Biochemist: What surface does the binder cover? The target is an FHA domain-containing protein from Myxococcia, possibly just one domain of it, and the binder is an 89-residue minibinder.

Target sequence: MAPTMPPAQSSESQFPALAPSEDFEPRAKPGDADADSLVRRRLTRLPALEQVSGPGAPRHCPLESERTTLGRGDDADIRVESSGVSGRHLLLLRQGAEVLIEDLESRNGTYLNGLRVSRAVLKEGDSIMAGDAIFLFHEGD

Starting binder: HVSAEEAAEAVRRRILRNLGENAPDFEVEATPTEEADGFEVEEEEDRTRLTVNALGFRFTFRLPKGVSKYMLRWLAFLSYKIVERLKAQ

Structural biologist: It covers a patch of strands and loops, including target Tyr111, Asn113, Gly114, Leu115, Met129 and Leu136, plus part of the target's N-terminal stretch. The binder's second helix supplies most contacts, helped by its first. Every structure and binding effect we discuss is computed, not measured.

Biochemist: The first step combines binder edits L55M and S68K. Is predicted binding increased, decreased or unchanged?

Structural biologist: Greatly decreased, with no reliable placement on the target. Both positions are in binder loops. Leu55 has no consistent contact, while Ser68 grazes target Tyr111 and Gly114. A long, charged lysine may not fit there, but this pair cannot assign blame.

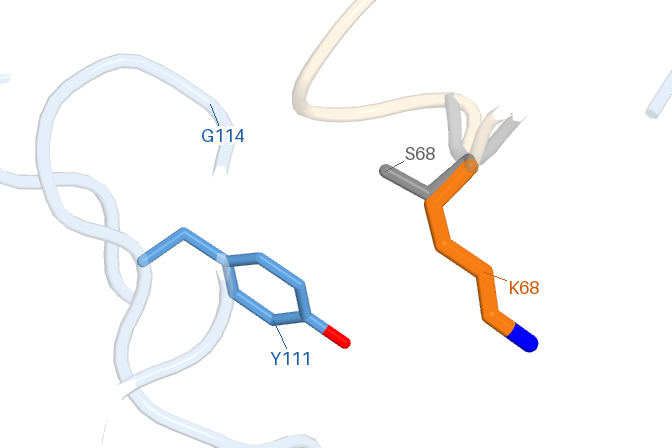
S68K beside target Tyr111 and Gly114, laid onto the earlier pose, with the old side chain gray, the new one orange and target residues blue. Dashes in these pictures mark polar contacts in a single prediction; the text follows the consensus of the predictions, so the two can differ.

Biochemist: With Y70I and A76V, both in the second helix, is the variant a poorer binder than the start?

Structural biologist: Yes, it is predicted to be poorer. Binder Tyr70 lies against target Tyr111 and Met129; isoleucine keeps Tyr111 but trades Met129 for Gly114. Position 76 only brushes the target either way. The binder shifts, gaining hydrogen bonds to target Asn113 and Ser127, while its Arg73 leaves Met129. Reduced cover of that hydrophobic methionine may be the cost.

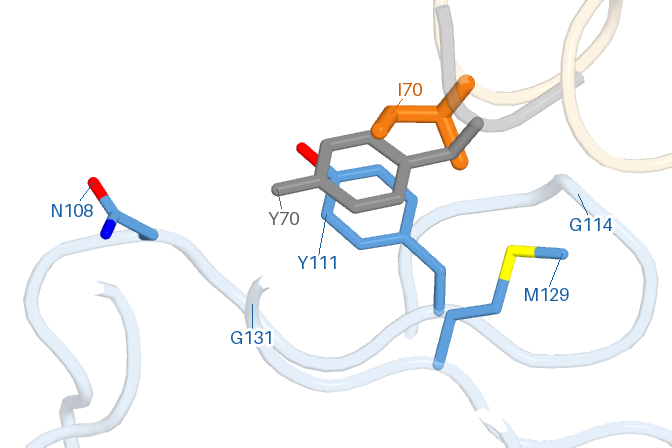
Y70I with target Tyr111, Gly114 and Met129.

Biochemist: Is the effect of L55M alone on affinity positive, negative or null?

Structural biologist: Null, as predicted. Neither side chain holds a target contact, though the pose moves and binder Phe39 replaces Tyr80 against target Phe15. This points to S68K as the likely trouble in the first step.

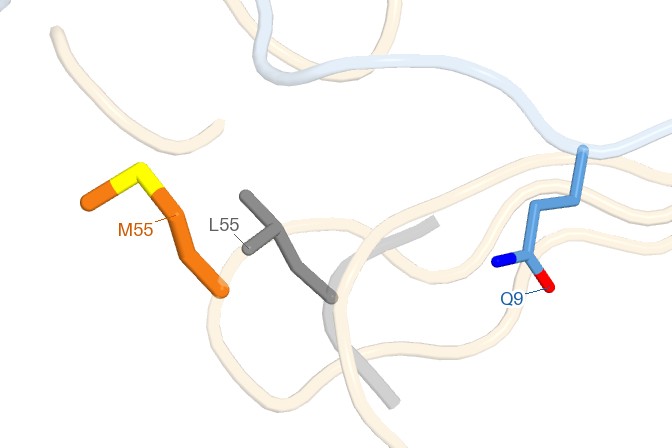
L55M with target Gln9.

Biochemist: How would W74Y and F77H, in the second helix, change the interaction?

Structural biologist: They are expected to strengthen it. Binder Trp74 touches target Asn113, Gly114 and Met129, and hydrogen-bonds to Asn113. Tyrosine gives up that bond and Met129 but reaches Ser127. Binder His77 keeps the phenylalanine's contact with target Leu136 and adds Val52. Smaller rings may let the helix settle better, though neither edit can take the credit yet. Both go into the working design.

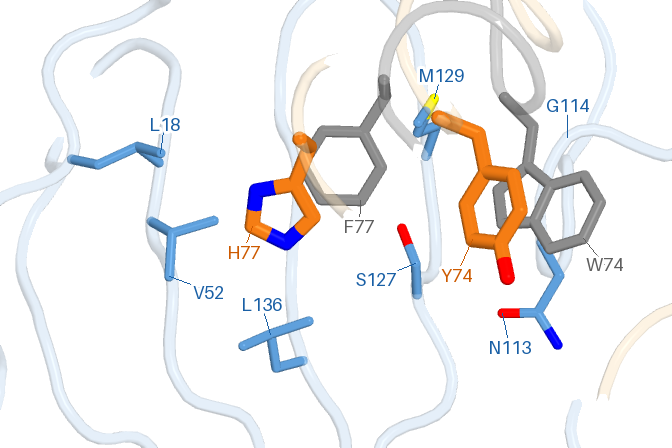
W74Y and F77H with target Val52, Asn113, Gly114, Ser127, Met129 and Leu136.

Biochemist: How should Y70L rank against that working design?

Structural biologist: Far below it in predicted binding, and no dependable pose emerges. Leucine is hydrophobic, but presumably cannot replace the broad ring that binder Tyr70 sets against target Tyr111 and Met129.

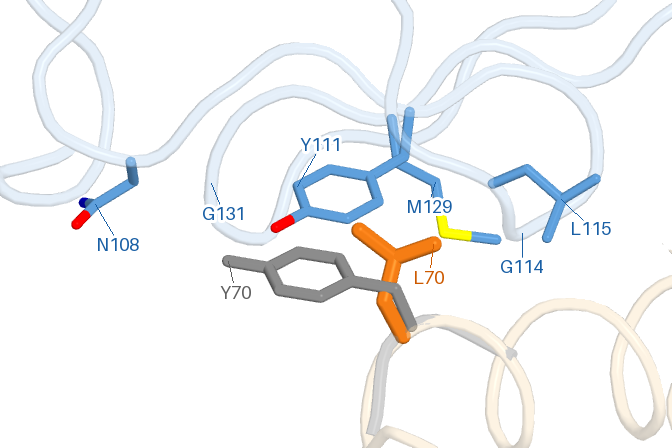
Y70L laid onto the earlier pose, with target Tyr111 and Met129.

Biochemist: And Y70F: is binding increased, decreased or unchanged?

Structural biologist: Sharply decreased in the prediction. Phenylalanine still meets target Tyr111 and Met129, but the pose shifts and binder Arg73 loses its packing against target Asp132. Only a hydroxyl has gone, so it seems to matter, although the contacts show no hydrogen bond to explain why.

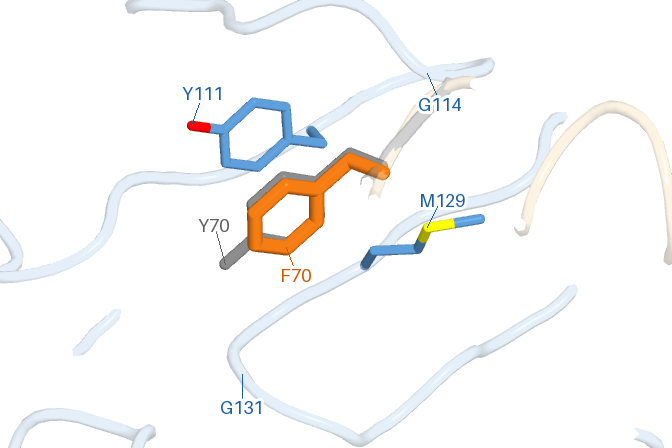
Y70F with target Tyr111 and Met129, the old binder laid onto the new pose.

Biochemist: Does Y70W with Y80Q make a poorer binder?

Structural biologist: Yes, a much poorer one by prediction, with no trustworthy pose. Tryptophan adds bulk beside target Tyr111 and Met129, and glutamine removes the second-helix ring that rests on target Phe15. Either could be responsible.

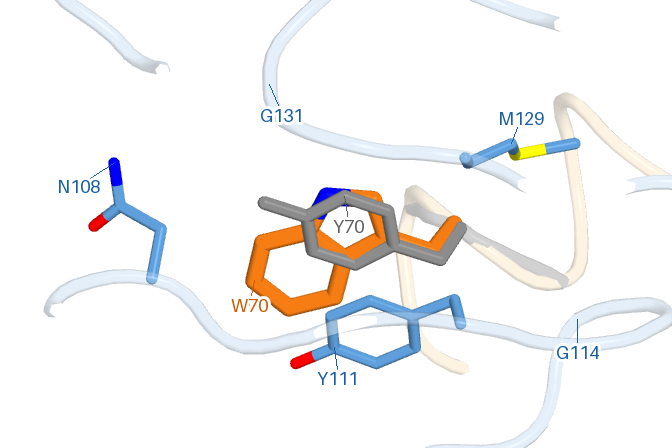
Y70W laid onto the earlier pose, with target Tyr111 and Met129.

Biochemist: Is the effect of E40M with K81L positive, negative or null?

Structural biologist: The computed effect is essentially null. Position 40, in the binder's second strand, makes no lasting contact either way. In the second helix, leucine touches target Leu136 just as Lys81 does, suggesting that the lysine's hydrocarbon stem is what serves there. Neither edit is kept.

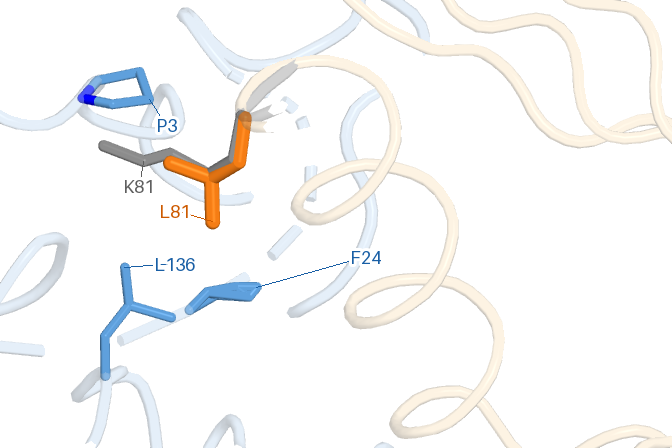
K81L with target Leu136, the old binder laid onto the new pose.

Biochemist: How would N18D, in the first helix, change the interaction?

Structural biologist: It is predicted to strengthen it. Binder Asn18 only skims target Asn113, whereas aspartate sits against it in an adjusted pose. That closer fit may be the gain, but the new charge is near target Asp126, which should repel it, so the explanation is incomplete. N18D joins the working design.

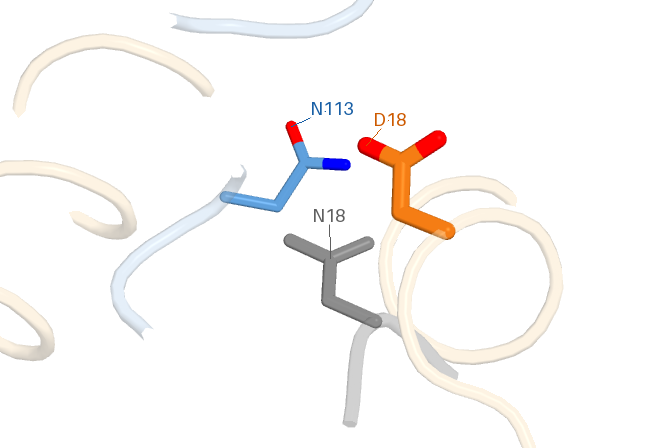
N18D with target Asn113.

Biochemist: Where does E42Q with E43F rank against the updated working design?

Structural biologist: About level in predicted binding. These second-strand glutamates just graze target Pro3 and Ala2, and their replacements hold no contact. Such marginal touches seem to contribute little.

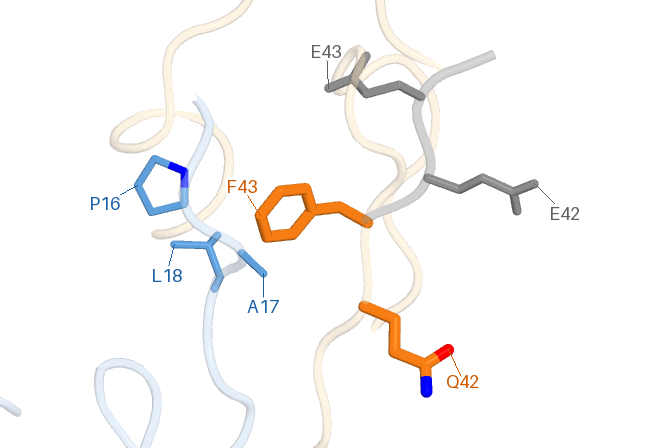
E42Q and E43F with target Pro16, Ala17 and Leu18, the old binder laid onto the new pose.

Biochemist: With Y74F and A76R, is binding increased, decreased or unchanged?

Structural biologist: Decreased, by prediction. Phenylalanine keeps the tyrosine's contacts with target Asn113, Gly114 and Ser127, and position 76 stays unengaged, but binder Lys81 slips off target Leu136. A hydroxyl may suit that polar patch better than a bare ring, though the arginine could also be responsible.

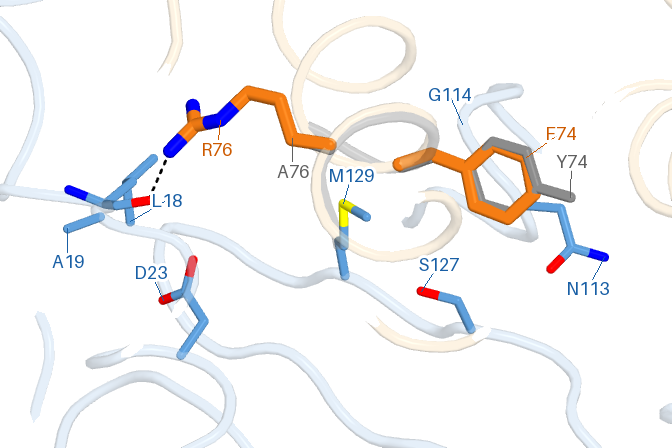
Y74F and A76R with target Asn113, Gly114, Ser127 and Met129.

Biochemist: Now that Asp18 is in the binder, does Y70L give a poorer binder than the working design?

Structural biologist: Yes, far poorer in the prediction, again without a credible pose. Binder Tyr70 now rests only on target Tyr111, yet leucine still cannot stand in for it.

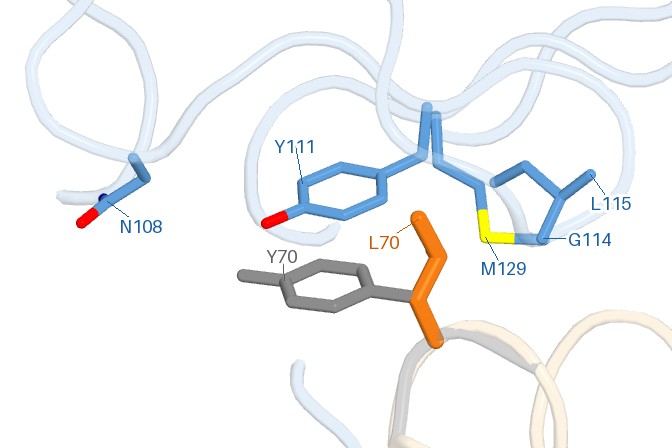
Y70L laid onto the earlier pose, with target Tyr111, Gly114 and Met129.

Biochemist: Is the effect of M71E with R73M, both in the second helix, positive, negative or null?

Structural biologist: Strongly negative for predicted affinity. Binder Met71 covers target Gly114 and Leu115; glutamate keeps only Gly114. Binder Arg73 lies along target Met129, Asp132 and Ile134 and hydrogen-bonds to the backbone of Gly131 and Asp132; methionine keeps only Met129. Binder Tyr74 also leaves target Ser127. Losing hydrophobic cover and losing backbone bonds are both plausible costs, and this pair cannot separate them.

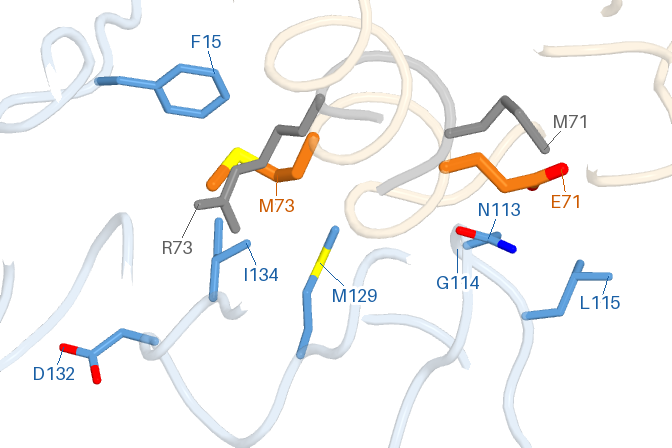
M71E and R73M with target Gly114, Leu115, Met129, Asp132 and Ile134.

Biochemist: How would E42K change the interaction?

Structural biologist: It likely wouldn't, according to the prediction. The faint touch on target Pro3 disappears, and reversing the charge makes little difference, as befits a position at the edge of the interface.

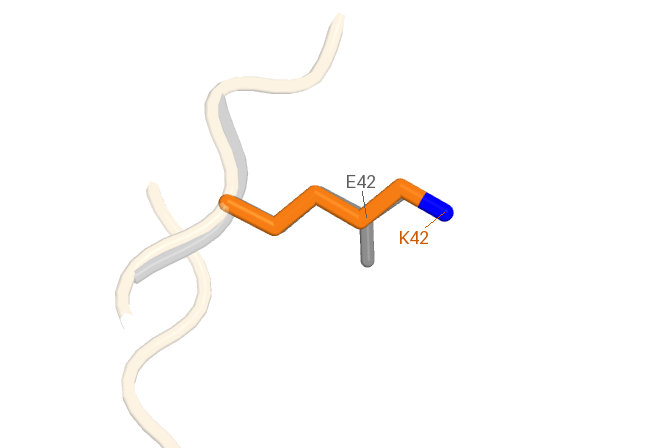
E42K, the old binder laid onto the new pose, with no target residue close enough to draw.

Biochemist: How should F39Y, in the second strand, rank against the working design?

Structural biologist: Level with it in computed binding. Binder Phe39 leans on target Phe15, while tyrosine merely brushes Gln9 and Glu12. That aromatic pairing appears dispensable.

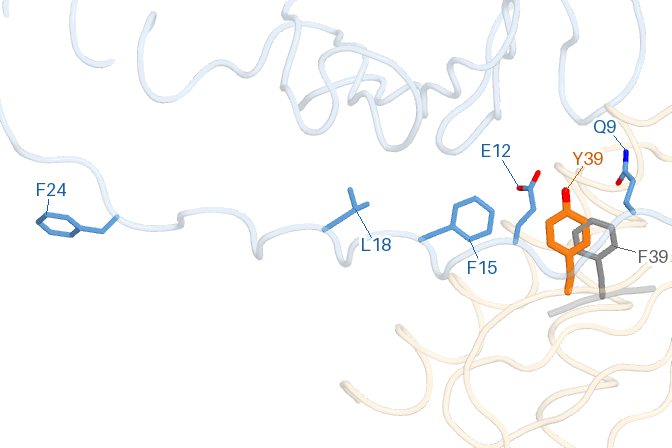
F39Y with target Gln9, Glu12 and Phe15.

Biochemist: With Y70W and Y74D, is binding increased, decreased or unchanged?

Structural biologist: Heavily decreased in the prediction, leaving no convincing pose. The ring beside target Tyr111 grows, while the ring over target Asn113, Gly114 and Ser127 becomes a short, charged group. Either could unseat the helix.

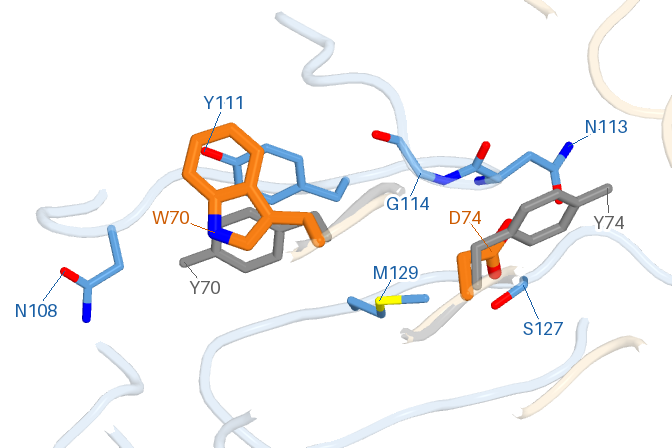
Y70W and Y74D laid onto the earlier pose, with target Tyr111, Asn113, Gly114 and Ser127.

Biochemist: Is the variant with K69L and Y80E, in the second helix, a poorer binder?

Structural biologist: No, it is predicted to be equivalent. Position 69 has no regular partner before or after. Binder Tyr80 has none in the working design either, and glutamate picks up target Ser13 without evident benefit. The ring at 80 seems optional here.

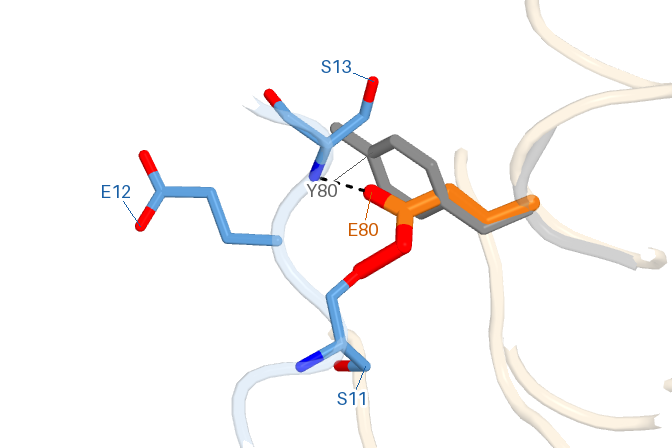
Y80E with target Ser11, Glu12 and Ser13, the old binder laid onto the new pose.

Biochemist: Is the effect of the reversion Y74W positive, negative or null?

Structural biologist: Negative for predicted affinity. Tryptophan regains the hydrogen bond to target Asn113 and the Met129 contact, but loses Ser127. This isolates position 74: with binder His77 and Asp18 present, tyrosine is favored, perhaps because it fits toward Ser127. An extra hydrogen bond does not guarantee a better design.

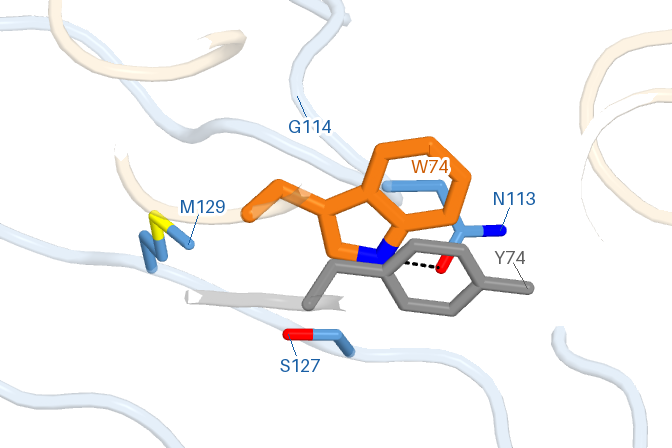
Y74W with target Asn113, Gly114, Ser127 and Met129.

Biochemist: How would Y70W alone change the interaction?

Structural biologist: It is expected to weaken it severely, and the binder finds no well-defined position. So this edit could by itself account for both pairs that included it. The site beside target Tyr111 appears to need tyrosine's particular shape and polar tip together.

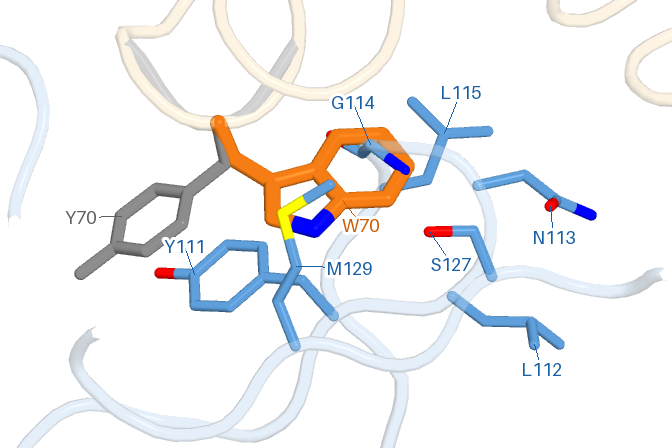
Y70W laid onto the earlier pose, with target Tyr111, Gly114 and Met129.

Biochemist: Which design is best overall?

Structural biologist: The one carrying N18D, W74Y and F77H. Its predicted binding is far better than the start's, and its interface is modelled with confidence.

Final binder: HVSAEEAAEAVRRRILRDLGENAPDFEVEATPTEEADGFEVEEEEDRTRLTVNALGFRFTFRLPKGVSKYMLRYLAHLSYKIVERLKAQ

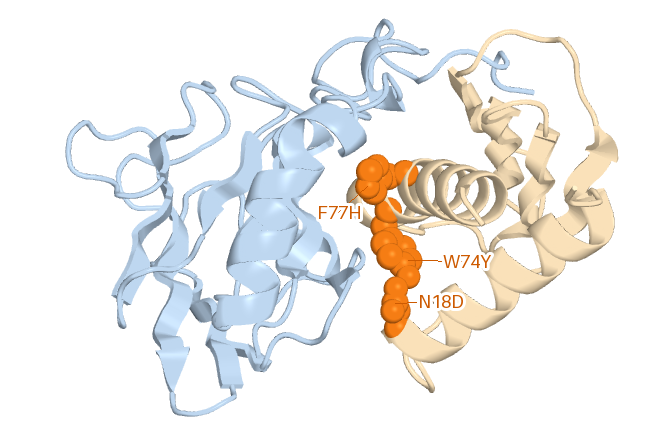
The final complex, with the target pale blue, the binder pale orange and side chains that differ from the start as orange spheres.

Biochemist: What does this target want from a binder?

Structural biologist: The predictions favor a second helix with tyrosine at 70 against target Tyr111, and tyrosine at 74 over target Asn113, Gly114 and Ser127. They support keeping hydrophobic Met71 on target Leu115 and Arg73 bonded to the backbone of target Gly131 and Asp132, though those were only changed together. Binder His77 meets target Val52, Ile134 and Leu136, but its own contribution is never isolated.

In the first helix, they favor aspartate at 18 against target Asn113. Binder Leu19 also touches Asn113 and Leu115, while binder Arg14 and Arg17 hydrogen-bond to the backbone of target Gly125 and Glu124, respectively; these three are untested. Binder positions 39, 40, 42, 43, 55, 69, 80 and 81 accept the replacements tried without predicted gain. The changes to avoid are replacing Tyr70, even with phenylalanine, putting tryptophan at 74, combining M71E with R73M, and probably putting lysine at 68.